The surface that the binder covered on its target, a bacterial acyl-CoA thioesterase, was made mostly of loops, with a few residues from neighboring strands. It offered exposed prolines and tyrosines, some aliphatic side chains and several charged groups. The binder was a nanobody (VHH) of 125 residues.

Target sequence: MEGKKPGESSVESRYLLMPHQANPYGTAFGGVIMAWIDMIASMAAQRHSGKEVVTASIDSLIFKEPIYVGDHVVLKASVNYAGRTSMEVGVRVIREDPYKHEQVTATTSHLTFVALDENKRPTAVAAVLPETADEKRRYENAKLRVQARKEMLRKIK

Starting nanobody: QVQLVESGGGSVQAGGSLRLSCVASGDTSKLDYAGWFRQAPGKEREGVAALRIKYGAAYYADSVKGRFTVSLDNAKNTVYLQMNSLKPEDTALYYCAARNPPTSDNRYLPGTAYWGQGTQVTVSA

Predicted complex (target, then binder):
Amino acid sequence: MEGKKPGESSVESRYLLMPHQANPYGTAFGGVIMAWIDMIASMAAQRHSGKEVVTASIDSLIFKEPIYVGDHVVLKASVNYAGRTSMEVGVRVIREDPYKHEQVTATTSHLTFVALDENKRPTAVAAVLPETADEKRRYENAKLRVQARKEMLRKIK
Amino acid sequence: QVQLVESGGGSVQAGGSLRLSCVASGDTSKLDYAGWFRQAPGKEREGVAALRIKYGAAYYADSVKGRFTVSLDNAKNTVYLQMNSLKPEDTALYYCAARNPPTSDNRYLPGTAYWGQGTQVTVSA
């Protein structure tokens, strides 16, 4: 199975945060942002694997900045690393204030997806072939996260 | 330190119009956001319209876009919701909300939100 570059899985989405997606403070419900993250990440995993995928895990989110009604919310996703049947997808959430032309990373997230065959069993996926320095860094960091997740699961009963 | 009082609710027939008012009092100089929320019987409260005060930019939920207009009269510290082409499903208790932004020291916090007590809108078939 031929390996794939991170760019072959990359996906971008843009949303306008609407009043019904916000709490009384005018900031995005966390659940809305998480649903967008899971959705774009699954698309990146589908593009890499060419298969049906399921979310195996979502890492904790660190919200660095609130997102307000009227902000543009840009999500960028790509597969950082692939195991035999699994993929780690990185998602960057960018808040854009269109009136000030200012952007800031609101949060980053990492998710693990598993590719499924027609019988709903895990199936092999292509390796990720990082090319740029940033892609290689993300690949190596993803390997560390995969190892850390395995170790944590073994330690937590 | 900010108080919000809604008015202008009432009963109308489908296709009718109403204009809600939300008068803000107290230390209003820092408010950067105002919005309208509604809660129908047996349903969760939902945001329907919002205004970024500094920029005069208005945003609407899909269910009301094209029928509702939010606006601000700075001289009266009053936010309006003009509701046209009303439908029975618009029946709800309507709340005004406003926000002071977070201070620069606590930009991770959403700021301070204020609410009114609500005004009832009833739309009959």

Every structure and outcome here was computed, by comparing predicted interfaces, and none was measured. Residues are numbered sequentially along each chain, not by an antibody scheme.

In the starting model, the nanobody's CDR2 lay against a patch running from target L16 and P19, past V69 and G70, to D71, D97 and Y99. CDR3 met target Y25, E65 and Y68, CDR1 touched G26 and V69, and the framework covered H20, N23 and P24. Each variant was made from the best design so far, called the parent, and all changes were in the binder.

Y59V shortened a CDR2 tyrosine that lay against target L16, P19, V69 and G70 and formed a hydrogen bond with target Y99. The variant was likely a far poorer binder than the parent. It could not be placed reliably on the target, so its contacts were unknown. A small, branched valine probably could not span the patch that the tyrosine ring had covered.

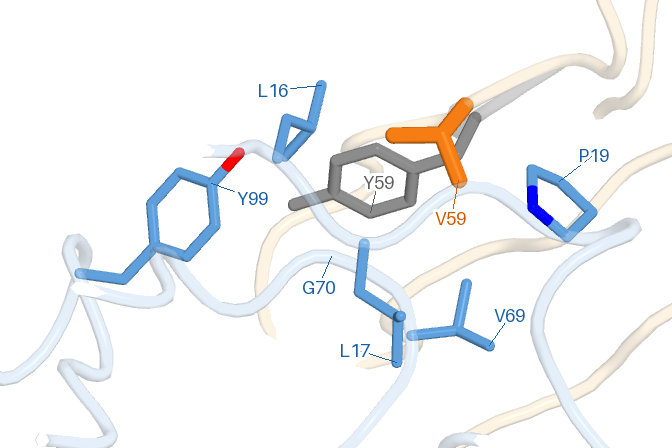
Y59V, with the old side chain in gray, the new one in orange, and target L16, L17, P19, V69, G70 and Y99 in blue. These views use one predicted model apiece and draw its polar contacts as dashes; the text follows the consensus of the predictions, so the two can differ.

Y108E put an acid in place of a CDR3 tyrosine that only grazed target F63 and K64. The change was predicted to make little difference to binding, and the parent was retained. The glutamate just brushed K64. Opposite charges at the edge of an interface often gain little because water screens them, which may have been the case here.

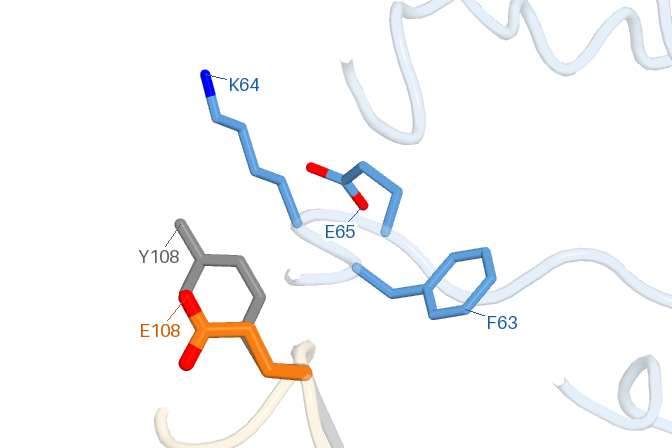
Y108E beside target F63, K64 and E65.

Y33S removed a CDR1 ring that rested on target G26 and V69. In the prediction, this variant was about as good a binder as the parent, and it was not carried forward. The serine made no consistent contact with the target. Elsewhere, binder D62 came to touch target H20, while binder R99 lost its packing against target Y25. Either the ring contributed little or the small shifts offset its loss.

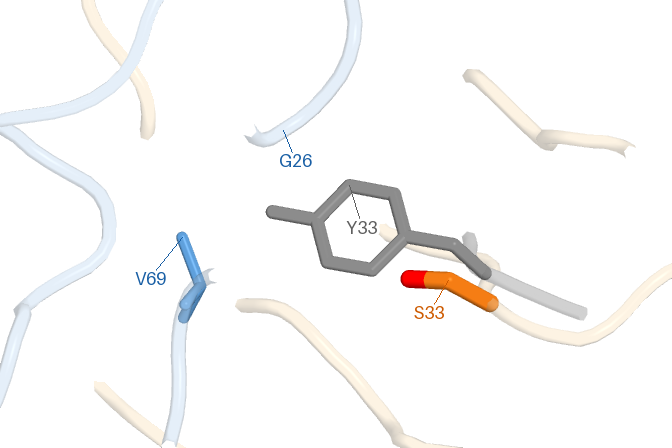
Y33S beside target G26 and V69.

R52Y replaced a CDR2 arginine that formed salt bridges with target D71 and D97. It seemed to leave the predicted affinity far lower, and it was discarded. No dependable arrangement of the complex emerged. Tyrosine can donate a hydrogen bond but has no positive charge, so the two aspartates were probably left without a suitable partner.

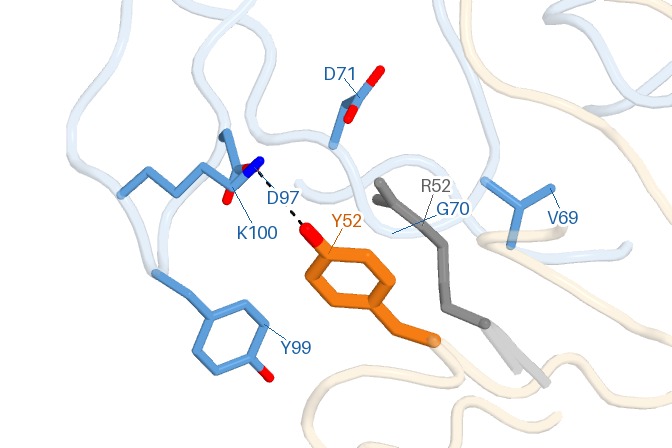
R52Y among target V69, G70, D71, D97, Y99 and K100.

A113Y enlarged a CDR3 alanine that sat against target Y25. The computed effect was unfavorable, so the alanine stayed. The binding geometry became uncertain, leaving no contacts to explain the result. One possibility is that a large, rigid ring did not fit beside the target's own tyrosine.

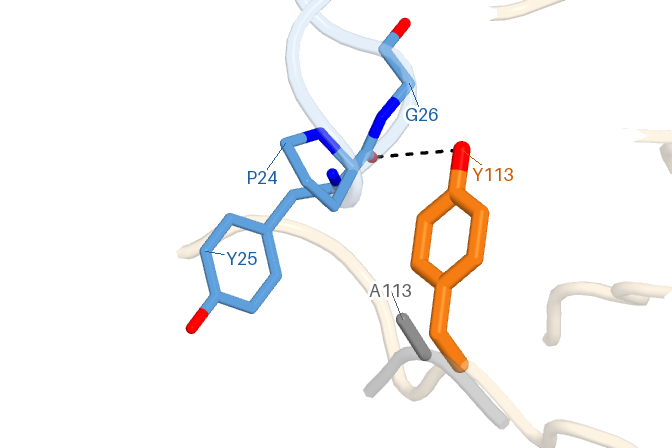
A113Y next to target P24, Y25 and G26.

R52F exchanged the arginine that paired with target D71 and D97 for a wholly nonpolar ring. This was likely a much poorer binder than the parent, and it was set aside. It too lacked a trustworthy placement. The similar results with and without a hydroxyl suggested that an aromatic ring could not stand in for arginine at this acidic site.

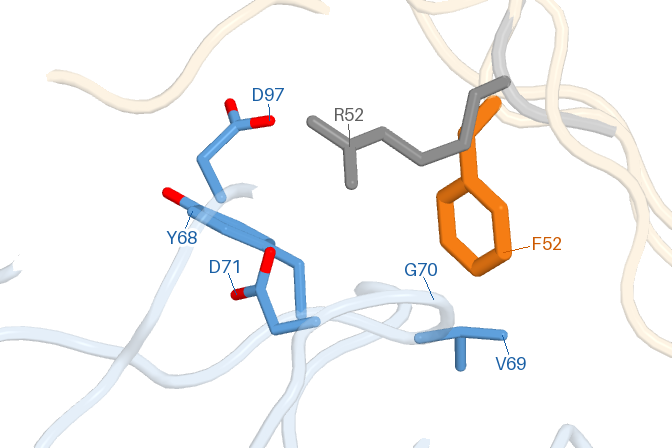
R52F, laid onto the parent's pose, with target Y68, V69, G70, D71 and D97.

Y33W+R107L altered two loops at once. Binder Y33 had touched target G26 and V69, while R107 in CDR3 had leaned on target E65 and formed a salt bridge with it. Together the changes were predicted to make the nanobody bind worse, and neither was kept. The modelled complex was too uncertain to read. Leucine cannot form a salt bridge, and tryptophan may have crowded its site, but the two effects could not be separated.

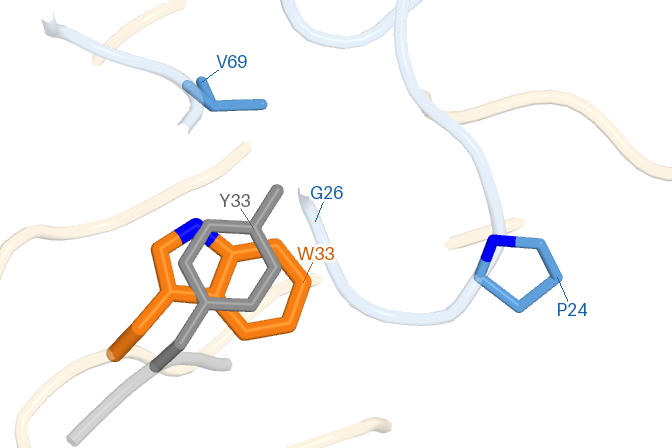
Y33W near target P24, G26 and V69.

Y55M+Y59W replaced two CDR2 tyrosines. Y55 had lain against target Y99 and K100, and Y59 had covered target L16, P19, V69 and G70 while hydrogen bonding to Y99. The variant was computed to be a far worse binder than the parent and was dropped. It had no well-defined position on the target. Tryptophan may have been too broad for position 59, although the methionine could also have been responsible.

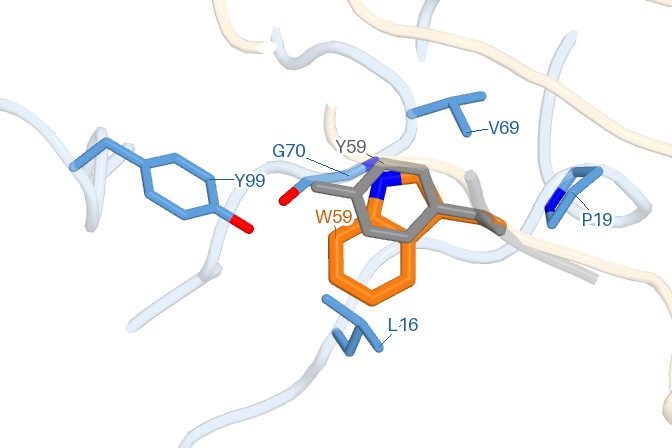
Y59W with target L16, P19, V69, G70 and Y99.

Y55R+A113L changed the CDR2 tyrosine that touched target Y99 and K100, along with the CDR3 alanine that touched target Y25. The pair appeared to leave the predicted affinity higher, and this variant became the parent. R55 formed a salt bridge with target D97 and rested on Y99, while L113 reached both P24 and Y25. In exchange, binder R52 gave up its bridge to D97, binder Y59 its hydrogen bond to Y99, and binder F37 its contact with target N23. A second positive charge plausibly suited the acidic patch, and leucine may have filled space that the stiffer, larger tyrosine could not. Neither change was tried alone, so neither could be given the credit.

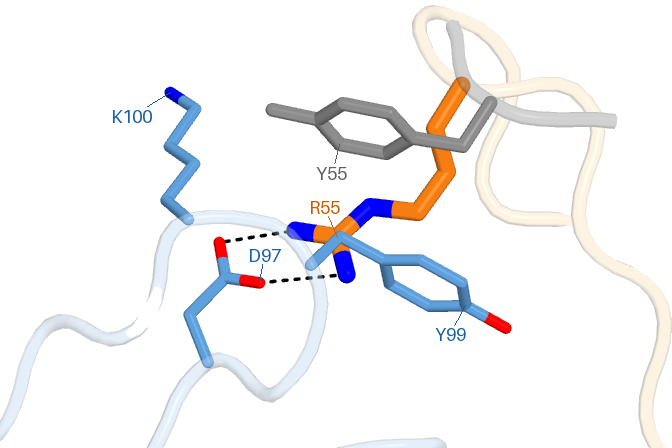
Y55R with target D97, Y99 and K100.

Y59F took the hydroxyl off the CDR2 tyrosine, which in the new parent still covered target L16, P19, V69 and G70. The modelled effect was unfavorable, and tyrosine was retained. Phenylalanine held on to P19, V69 and G70 but no longer reached L16. Since the hydrogen bond to target Y99 was already absent from the parent, the hydroxyl more likely mattered for the extra reach it gave across the patch.

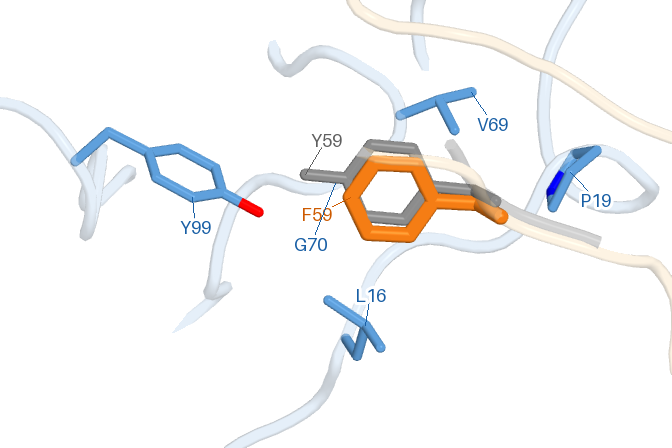
Y59F with target L16, P19, V69, G70 and Y99.

A57R lengthened a CDR2 alanine that had only glancing contact with target Y99. The result was likely a better binder than the parent, and it took the parent's place. R57 lay against Y99 and formed a hydrogen bond with it. Nearby, binder R55 gained a salt bridge with target D71 and a hydrogen bond to the backbone of G70, although binder R99 lost contact with target Y68. The long side chain seemed to help both directly and by settling its neighbor into the acidic patch.

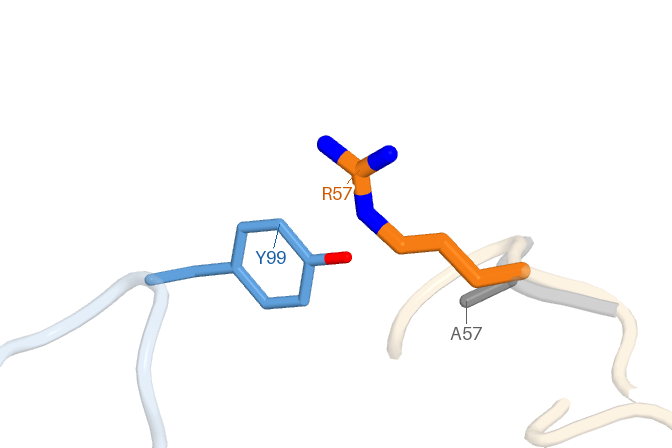
A57R beside target Y99.

L109P put proline in place of a CDR3 leucine that had no consistent contact with the target. The change was predicted to make the nanobody bind better, and it joined Y55R, A57R and A113L in the parent. P109 now sat against target Y25. Proline rings pack well on aromatic faces, and the restricted backbone may also have held CDR3 in a suitable shape.

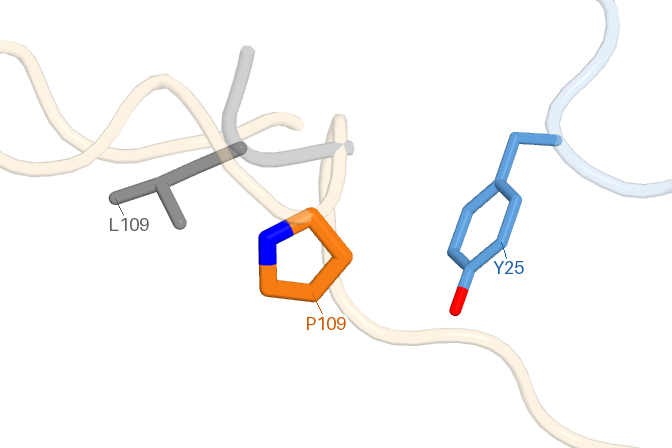
L109P beside target Y25.

P110W replaced the adjacent CDR3 proline, which touched target Y25 and T27. This variant was modelled as a worse binder than the parent and was not kept. Tryptophan maintained contact with Y25 but not T27, and binder P109 also came away from Y25. The added bulk, or the loss of proline's stiffness, probably disturbed the way the loop fitted around that tyrosine.

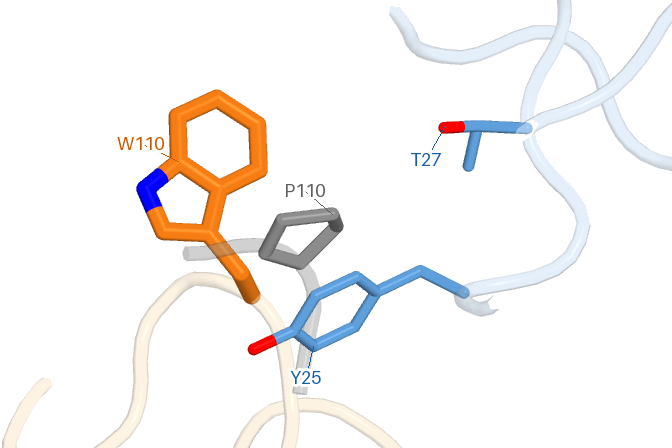
P110W with target Y25 and T27.

R57Y substituted a ring for the CDR2 arginine that both packed against target Y99 and hydrogen bonded to it. It seemed to leave the expected affinity lower, so arginine stayed. The tyrosine still touched Y99, but without the hydrogen bond. Binder R55 lost its interactions with target G70, D71 and Y99 and ended up near the like charge of target K100. This supported the idea that position 57 acted partly through the placement of R55.

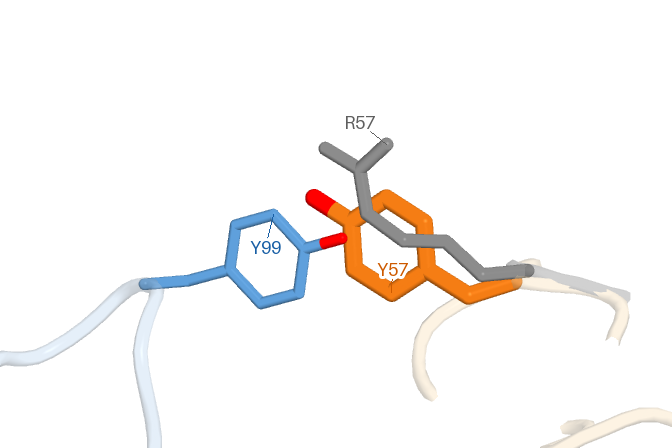
R57Y beside target Y99.

Y59N placed a small amide where the CDR2 tyrosine spanned target L16, P19, V69 and G70. The predicted effect was strongly unfavorable, and the parent was unchanged. Asparagine reached only P19 and V69. Once again, binder R55 let go of target G70, D71 and Y99 and lay close to K100. Taken with the other variants at position 59, this suggested that the site favored the particular length and shape of tyrosine.

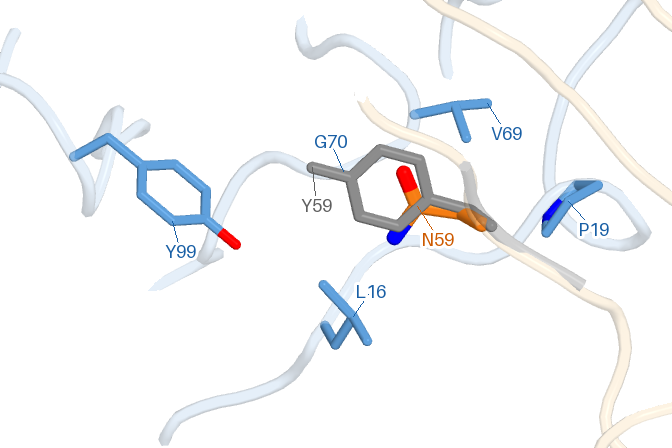
Y59N with target L16, P19, V69, G70 and Y99.

R52N shortened and neutralized the CDR2 arginine, which in this parent formed a salt bridge with target D71 and a hydrogen bond to the backbone of V69. The variant was likely a far poorer binder than the parent and was rejected. Asparagine had no lasting contact with the target. Binder Y33 also lost its packing on V69, and binder R55 its hydrogen bond to G70. Polarity alone was apparently not enough, and the position seemed to need arginine's reach and charge.

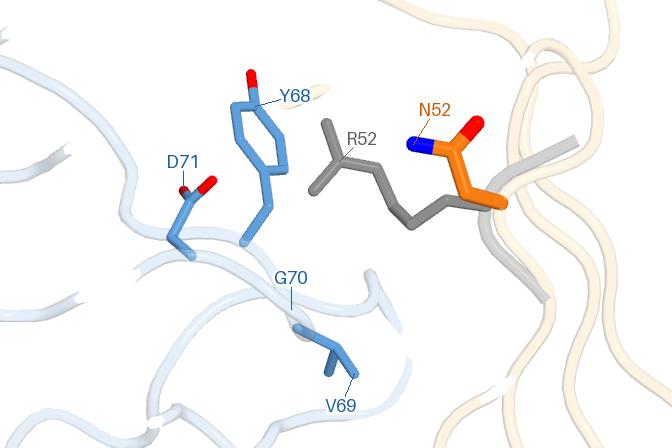
R52N with target Y68, V69, G70 and D71.

The best design overall carried Y55R+A57R+L109P+A113L. It was predicted to bind far better than the starting nanobody, and its interface was modelled with confidence.

Final nanobody: QVQLVESGGGSVQAGGSLRLSCVASGDTSKLDYAGWFRQAPGKEREGVAALRIKRGRAYYADSVKGRFTVSLDNAKNTVYLQMNSLKPEDTALYYCAARNPPTSDNRYPPGTLYWGQGTQVTVSA

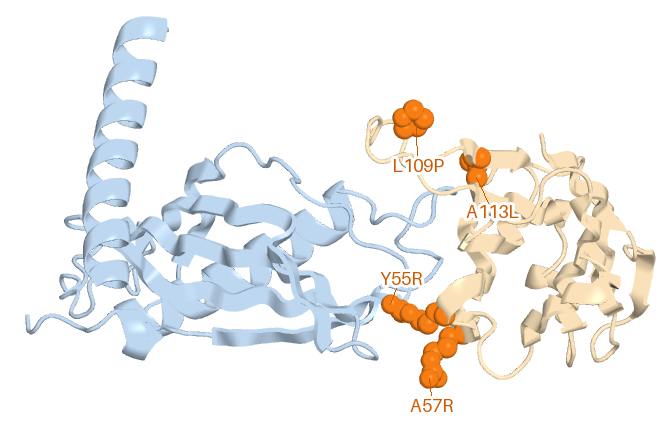
The whole final complex, with the target in pale blue, the binder in pale orange, and the side chains from Y55R, A57R, L109P and A113L as orange spheres.

The predictions favored a binder that brought long, positively charged CDR2 side chains to the region around target D71, D97 and Y99. In the final model, binder R52 paired with D71 and the backbone of V69, R55 bridged both aspartates and reached the backbone of G70, and R57 held Y99. Next to these, a tyrosine at binder position 59 covered target L16, P19, V69 and G70. Around target P24 and Y25, the preference was for compact nonpolar packing from binder P109, P110 and L113, alongside contacts from F37, R99 and W115. The benefit of introducing R55 and L113 was seen only as a pair.

The predictions argued most strongly against aromatic or short neutral residues at binder position 52 and small residues at 59, where even phenylalanine fell short. They also disfavored large aromatic rings at 57, 110 and 113, as well as the pairs Y33W+R107L and Y55M+Y59W. Serine at 33 and glutamate at 108 were tolerated without gain. By these predictions, the target was best served by arginines at its acidic patch, a tyrosine across the adjoining nonpolar surface, and a snug, proline-rich loop against its Y25.